# Side-chain substitutions in a minibinder against an SCP-2 family protein

The target was an SCP-2 sterol transfer family protein from Actinomycetota. Its binding site was a largely helical surface, which a 69-residue minibinder faced with its first and fourth helices.

Target sequence: MATVEEVDAVLWQLLGRFGEVDEDLRALLPSRRTIEARCPDLDYVRHAEWRQGELFVLDEAPPRRADIRISMVSDDLVAIANGELAFSRAYASNRVRLDASMTDLLRLRAVL

Starting binder sequence: MSERKLRIKMLKRPIEAVTEGKAEEFAIEFINNPEYEKYGEKMKKAYEEYLKSDETPDEALVRFFGKNV

Here is the predicted structure of the unmutated complex.
Amino acid sequence: MATVEEVDAVLWQLLGRFGEVDEDLRALLPSRRTIEARCPDLDYVRHAEWRQGELFVLDEAPPRRADIRISMVSDDLVAIANGELAFSRAYASNRVRLDASMTDLLRLRAVL
Amino acid sequence: MSERKLRIKMLKRPIEAVTEGKAEEFAIEFINNPEYEKYGEKMKKAYEEYLKSDETPDEALVRFFGKNV
């Protein structure tokens, strides 16, 4: 089980990687989405907003259910961030839970 | 072409297909498309598994791209 400090550090690292969006990828992406990331083995929840090609951390939960809700145990998040576990493999084996529309799930495959 | 760029190009059509309710039609077109040669056999196997499953066509397509692409 990773610590909250470890998860925060790797979450920032992952967010930095997704800030580099080219035009082809941008054409697939929606103009706005809210995102919730959880580690259920910790009391850890973070929110972000995707707006016009940029990702912004939110200080508070959005007033409505987030458009994209992602959940995984803290060790898996760290392993994905470190390149030790492929996101697609974790998703296919039910180690990552995604709650999103079918089209948003396909879009996330392009990003992740 | 990088793996990421190929994946982005490949995902444009299935997003449209799911939006339009044409996931099964897309899968058949994908299997027969020579541009996707190495993925066509994987899609054919996934389609055969889908026929034995309780999944909707949309769920099967999302699972295919998450697992194999």

All structures and binding effects described here were computed rather than measured. Each variant was made from the running best, initially the starting design, and compared with it.

## The two helices facing the target

Round 1 combined L11R in helix 1 with F65H in helix 4. L11 had rested against target L106, R109 and A110, while F65 had touched L106 and made a backbone hydrogen bond to R109. The binder bearing both substitutions was predicted to underperform the running best, and it could not be placed reliably on the target. Polar groups probably suited the nonpolar surface around L106 poorly, although neither change was tested alone.

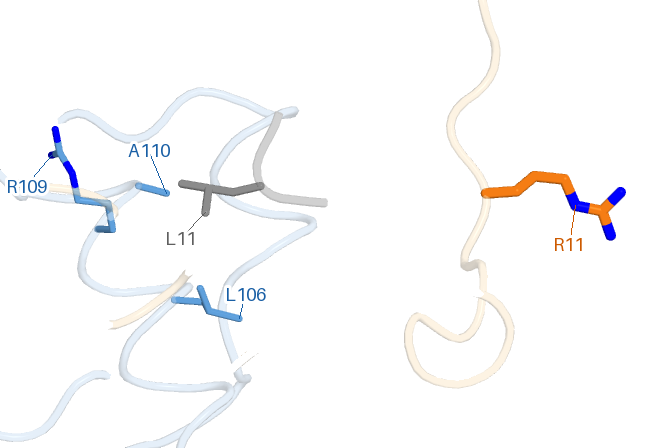
L11R overlaid on the earlier pose, with the old side chain in gray, the new one in orange and target L106, R109 and A110 in blue. Dashes in these pictures mark polar contacts in a single prediction; a bond that most other predictions lack is treated as absent in the text.

Round 2 paired R7K with L11Y, again replacing the leucine beside target L106, R109 and A110. Binder R7 had lain against R109, despite their like charges, and hydrogen-bonded to its backbone. With this pair, the modelled hold on the target loosened. No dependable bound structure emerged, so crowding by the tyrosine and loss of the arginine's hydrogen bond both remained possible causes.

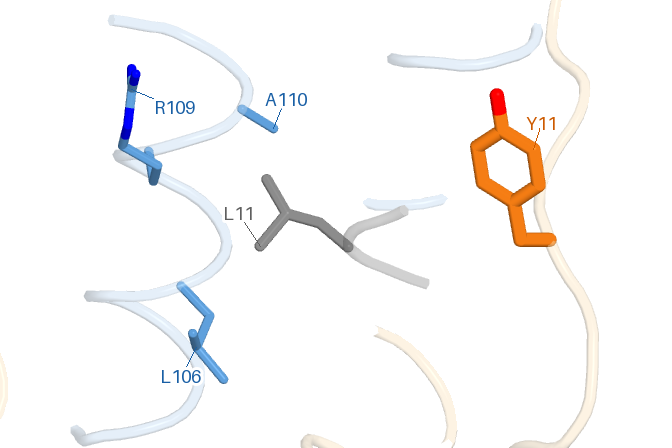
L11Y overlaid on the earlier pose, beside target L106, R109 and A110.

Round 3 introduced E59A in helix 4, where the glutamate had leaned on target M102, and the result was no appreciable shift in predicted binding. Alanine scarcely reached M102, which suggested that this contact contributed little. The substitution was not kept.

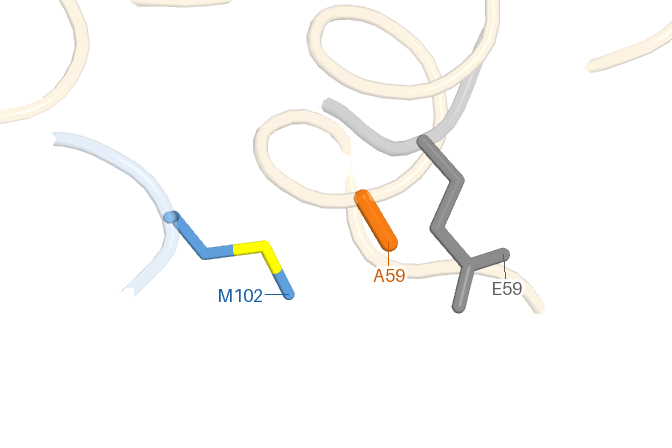
E59A beside target M102.

Round 4 made I15Y and V18L in helix 1. Both original residues had contacted target T103 and L106, and I15 had also reached R107. The variant fell short of the running best in the predictions and had no well-defined binding position. One or both larger side chains may have overfilled a closely fitted surface.

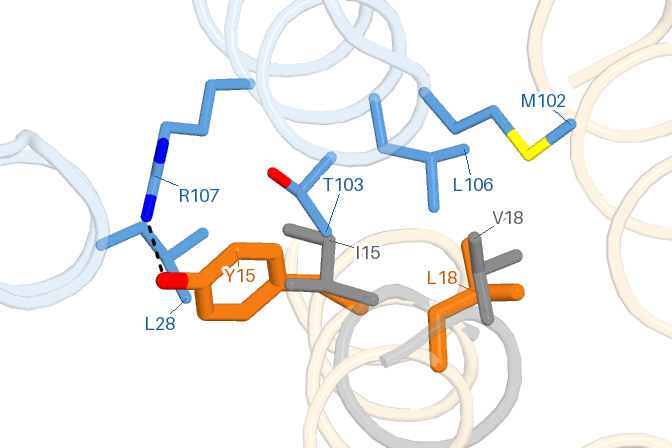
I15Y and V18L with target L28, M102, T103, L106 and R107.

Round 5 joined T19E to F65V. T19 had only grazed target T103, whereas F65 had engaged L106 and R109. With these substitutions, the computed hold tightened greatly, and the variant became the running best. E19 formed a salt bridge with target R107, and V65 settled against L106 and R109. Elsewhere, binder R4 gained a salt bridge to target D24, while binder R7 lost its packing and hydrogen bond with R109. Charge pairing at position 19 and an easier fit at position 65 could each have helped, but this round did not separate them.

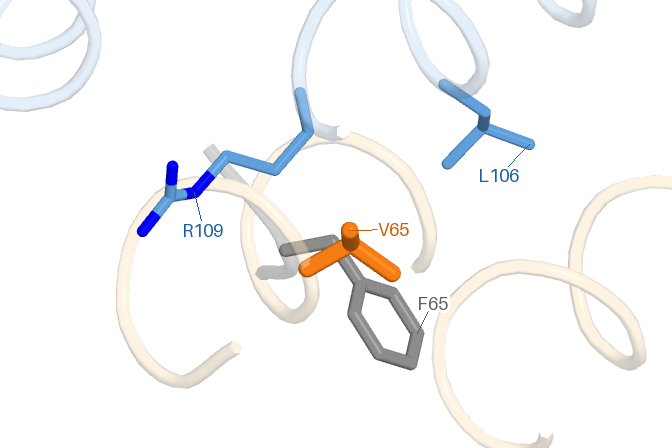
F65V beside target L106 and R109.

## Charged side chains along the interface

Round 6 introduced K12F in helix 1, replacing a lysine that had lain against target L28. What followed was a steep decline in predicted binding, with no reliable placement of the binder. A flexible lysine can offer its hydrocarbon stem to a leucine while keeping its charge in water, and a rigid ring may not have fitted the same space.

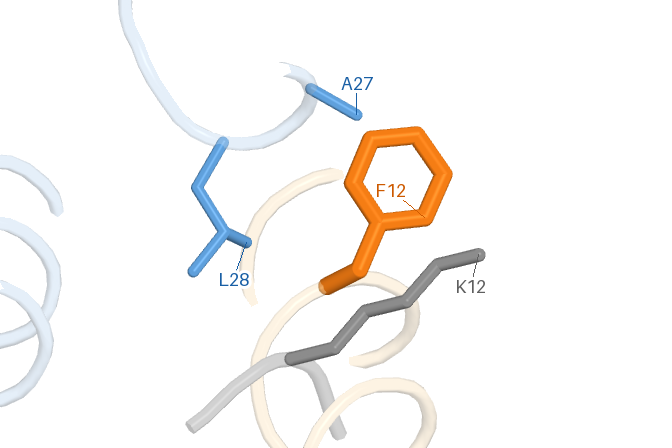
K12F beside target A27 and L28.

In round 7, E59D shortened the side chain that touched target M102. The binder bearing it was expected to underperform the running best. D59 made only marginal contact with M102, and helix 1 contacts rearranged, with binder L11 exchanging target L25 and R109 for L28. Because alanine had given up the M102 contact without penalty, that loss was an unlikely explanation. Aspartate's poor helix-forming tendency, or its charge lying nearer the backbone, may have mattered more.

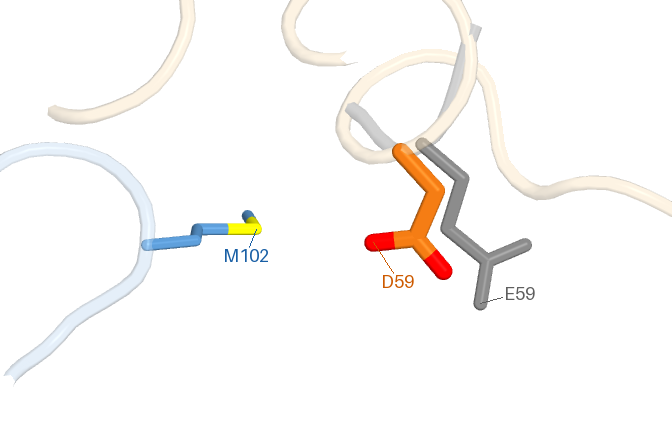
E59D beside target M102, with the earlier binder overlaid on the new pose.

Round 8 combined E59I, at the same contact with target M102, and V69E, at the binder's terminal residue, which had only brushed target R109. The predicted hold loosened sharply. No trustworthy bound arrangement was obtained, so the contacts could not explain the decline or assign it to either substitution.

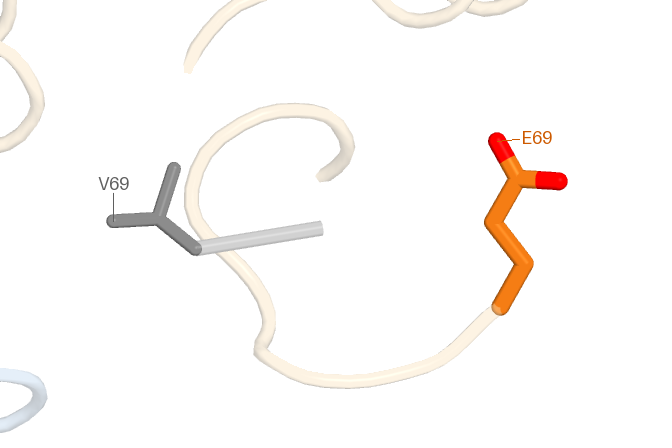
V69E overlaid on the earlier pose, with no target residue close enough to be drawn.

Round 9 introduced E19D at the glutamate paired with target R107, and predicted binding declined. D19 lost the salt bridge and barely reached target T103. Since the charge was unchanged, glutamate's extra methylene group appeared necessary to span the gap, supporting a contribution from T19E in round 5.

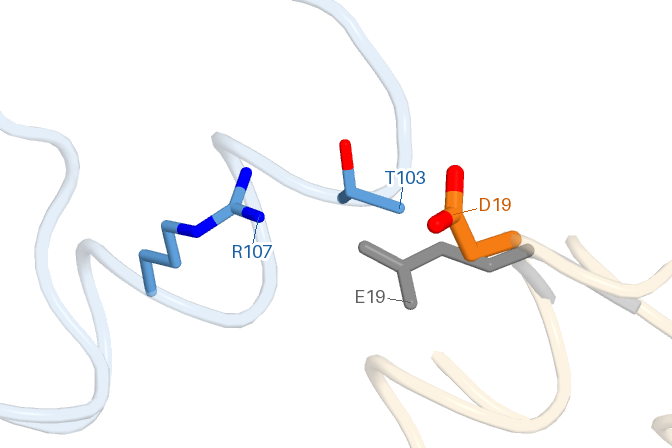
E19D with target T103 and R107.

## The end of helix 4

Round 10 tested G66W, where the glycine had made a backbone hydrogen bond to target S88. The binder bearing tryptophan outperformed the running best in the calculations and took its place. The indole lay against target F87, S88, Y91, L98, L108, R109 and L112, and hydrogen-bonded to the backbone of L105. Filling this largely hydrophobic pocket probably outweighed the loss of binder R4's salt bridges to target D22 and D24.

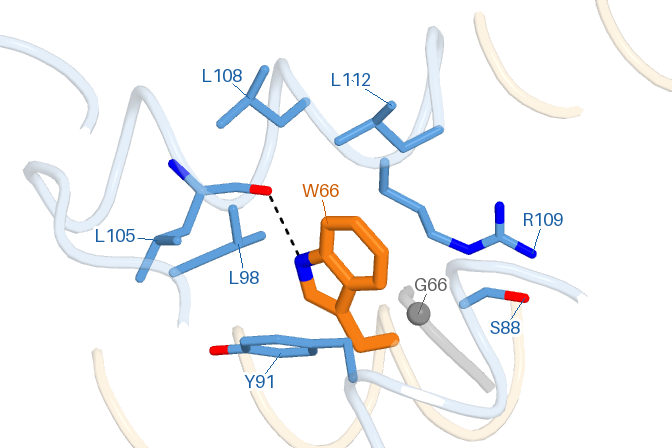
G66W among target S88, Y91, L98, L105, L108, R109 and L112.

Round 11 replaced that pocket-filling tryptophan through W66F, and the modelled hold loosened. Phenylalanine kept much of the packing, including that on target F87, Y91 and L98, but lost L108, L112 and the hydrogen bond to L105. An aromatic ring alone was apparently unable to match the indole.

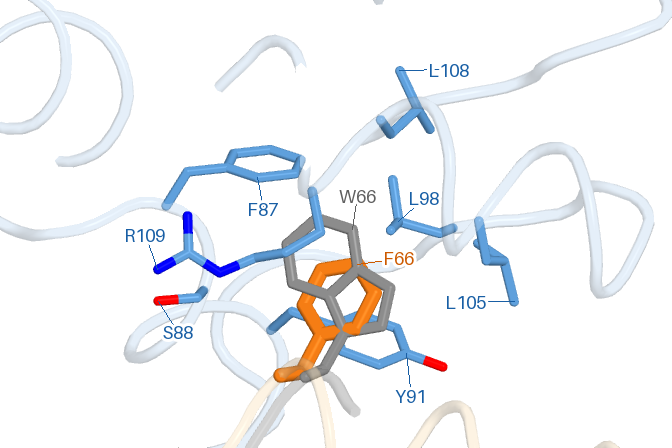
W66F among target F87, S88, Y91, L98, L105, L108 and R109.

Round 12 introduced W66Y in the same pocket and gave essentially no shift in predicted binding, so tryptophan was retained. Tyrosine packed against the same residues as phenylalanine but also hydrogen-bonded to the target backbone at L105 and R109. The comparison suggested that a polar anchor mattered more than reaching L108 and L112.

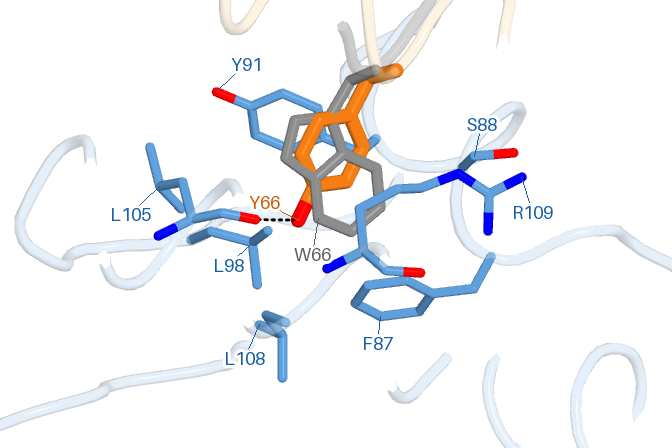
W66Y among target F87, S88, Y91, L98, L105, L108 and R109.

Round 13 made N68H at a nearby position with no lasting target contact. The binder bearing it was predicted to perform like the running best and was not carried forward. Histidine found no steady partner either, consistent with a position outside the interface.

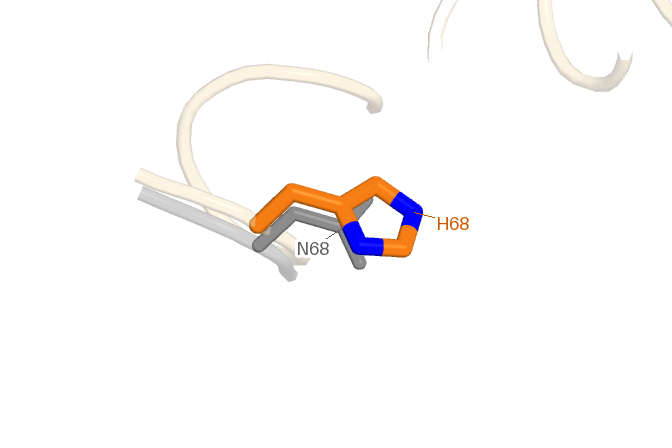
N68H, with no target residue close enough to be drawn.

Round 14 returned to the tryptophan in the pocket with W66Q, and the computed hold weakened. Glutamine preserved the hydrogen bond to target L105 but packed only against Y91 and R109. Together with phenylalanine and tyrosine, it implied that the pocket favored a broad ring and a hydrogen-bond donor in the same side chain.

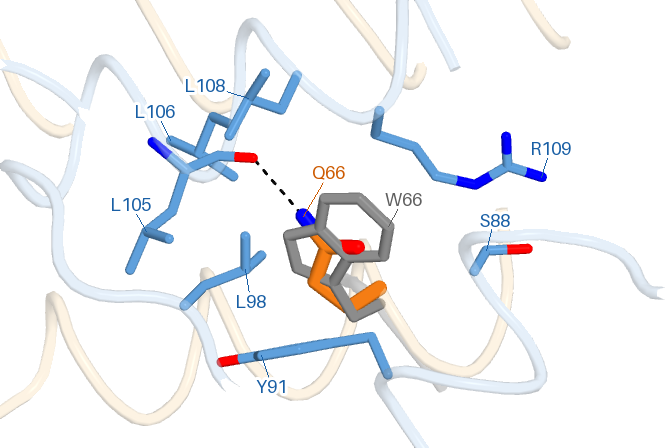
W66Q among target S88, Y91, L98, L105, L106, L108 and R109.

## The middle and start of helix 1

Round 15 introduced I15E, where the isoleucine now touched target L28, L106 and R107. The result was a large decline in predicted binding. The binder shifted on the target, E15 retained only L106, and binder I8 lost its contacts with target D24 and L28. Although R107 was nearby, no salt bridge formed, and the cost of placing a carboxylate against nonpolar surface probably went unpaid.

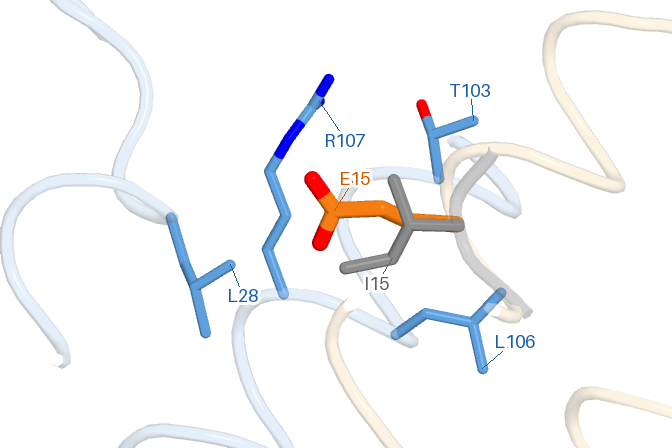
I15E with target L28, T103, L106 and R107.

Round 16 combined R7D with W66M. R7 had rested on target R109 and A110, and W66 had occupied the pocket. The binder bearing both was predicted to underperform the running best by a wide margin. D7 made no persistent contact, despite carrying the opposite charge to R109. M66 touched target Y91 and R109 and made a backbone hydrogen bond to S88, but lacked the bond to L105. Poorer filling of the pocket was a plausible cause, though the share of each substitution was unresolved.

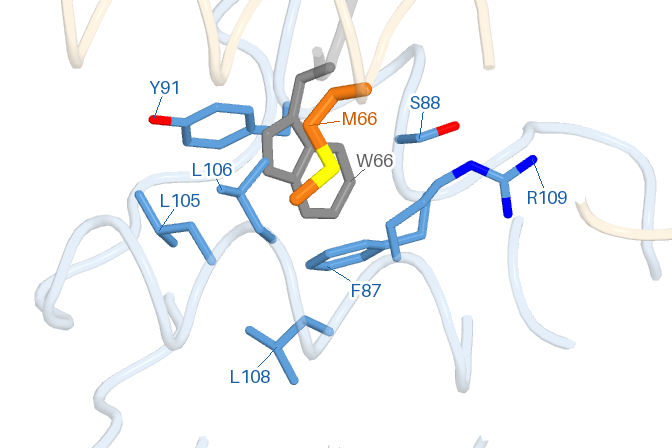
W66M among target F87, S88, Y91, L105, L106, L108 and R109.

Round 17 tested R4M. The arginine, without its salt bridges since round 10, had lain against target L25. With methionine, the predicted hold tightened, and the substitution was kept. M4 itself made no steady target contact. Binder K12 and P14 gained packing on target L28 and L106, respectively, while binder R7 lost its packing on R109 and A110, and I8 on L28. These mixed changes did not clearly explain the gain.

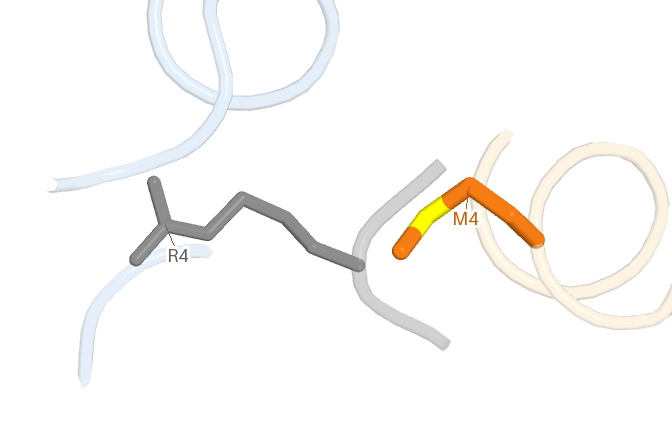
R4M with the earlier binder overlaid on the new pose and no target residue close enough to be drawn.

## What the target asked of a binder

The best design overall carried R4M, T19E, F65V and G66W. It had a confidently modelled interface and was predicted to bind far better than the starting design.

Final binder sequence: MSEMKLRIKMLKRPIEAVEEGKAEEFAIEFINNPEYEKYGEKMKKAYEEYLKSDETPDEALVRFVWKNV

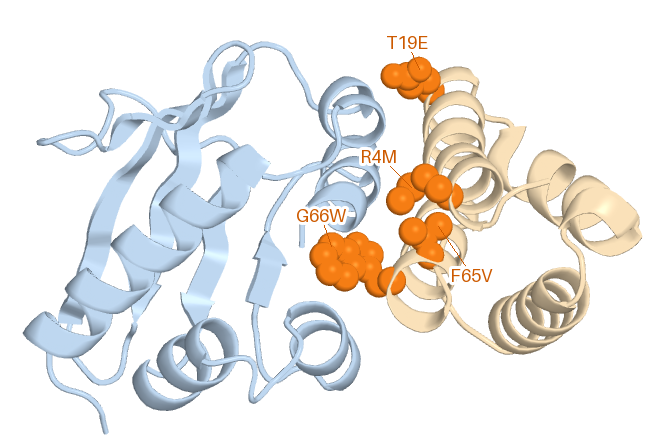
The final complex, with the target in pale blue, the binder in pale orange and side chains that differ from the start as orange spheres.

The predictions favored a compact nonpolar face over target L106 and its neighbors, supplied by binder L11, P14, I15, V18, V62 and V65. Two more specific features accompanied it. Position 19 called for an acid long enough to reach target R107, making glutamate preferable to aspartate. Position 66 called for an aromatic hydrogen-bond donor, tryptophan or tyrosine, able to lie against target F87, Y91 and L98 while bonding to the backbone of L105. Methionine was preferred to arginine at position 4, perhaps indirectly, and alanine at 59 and histidine at 68 were tolerated.

The predictions disfavored glutamate at binder position 15, phenylalanine at 12, aspartate at 59, and side chains at 66 that lacked either the ring or the donor. Larger or more polar residues at 11, 15 and 18 also appeared best avoided, although most of that evidence came from paired substitutions.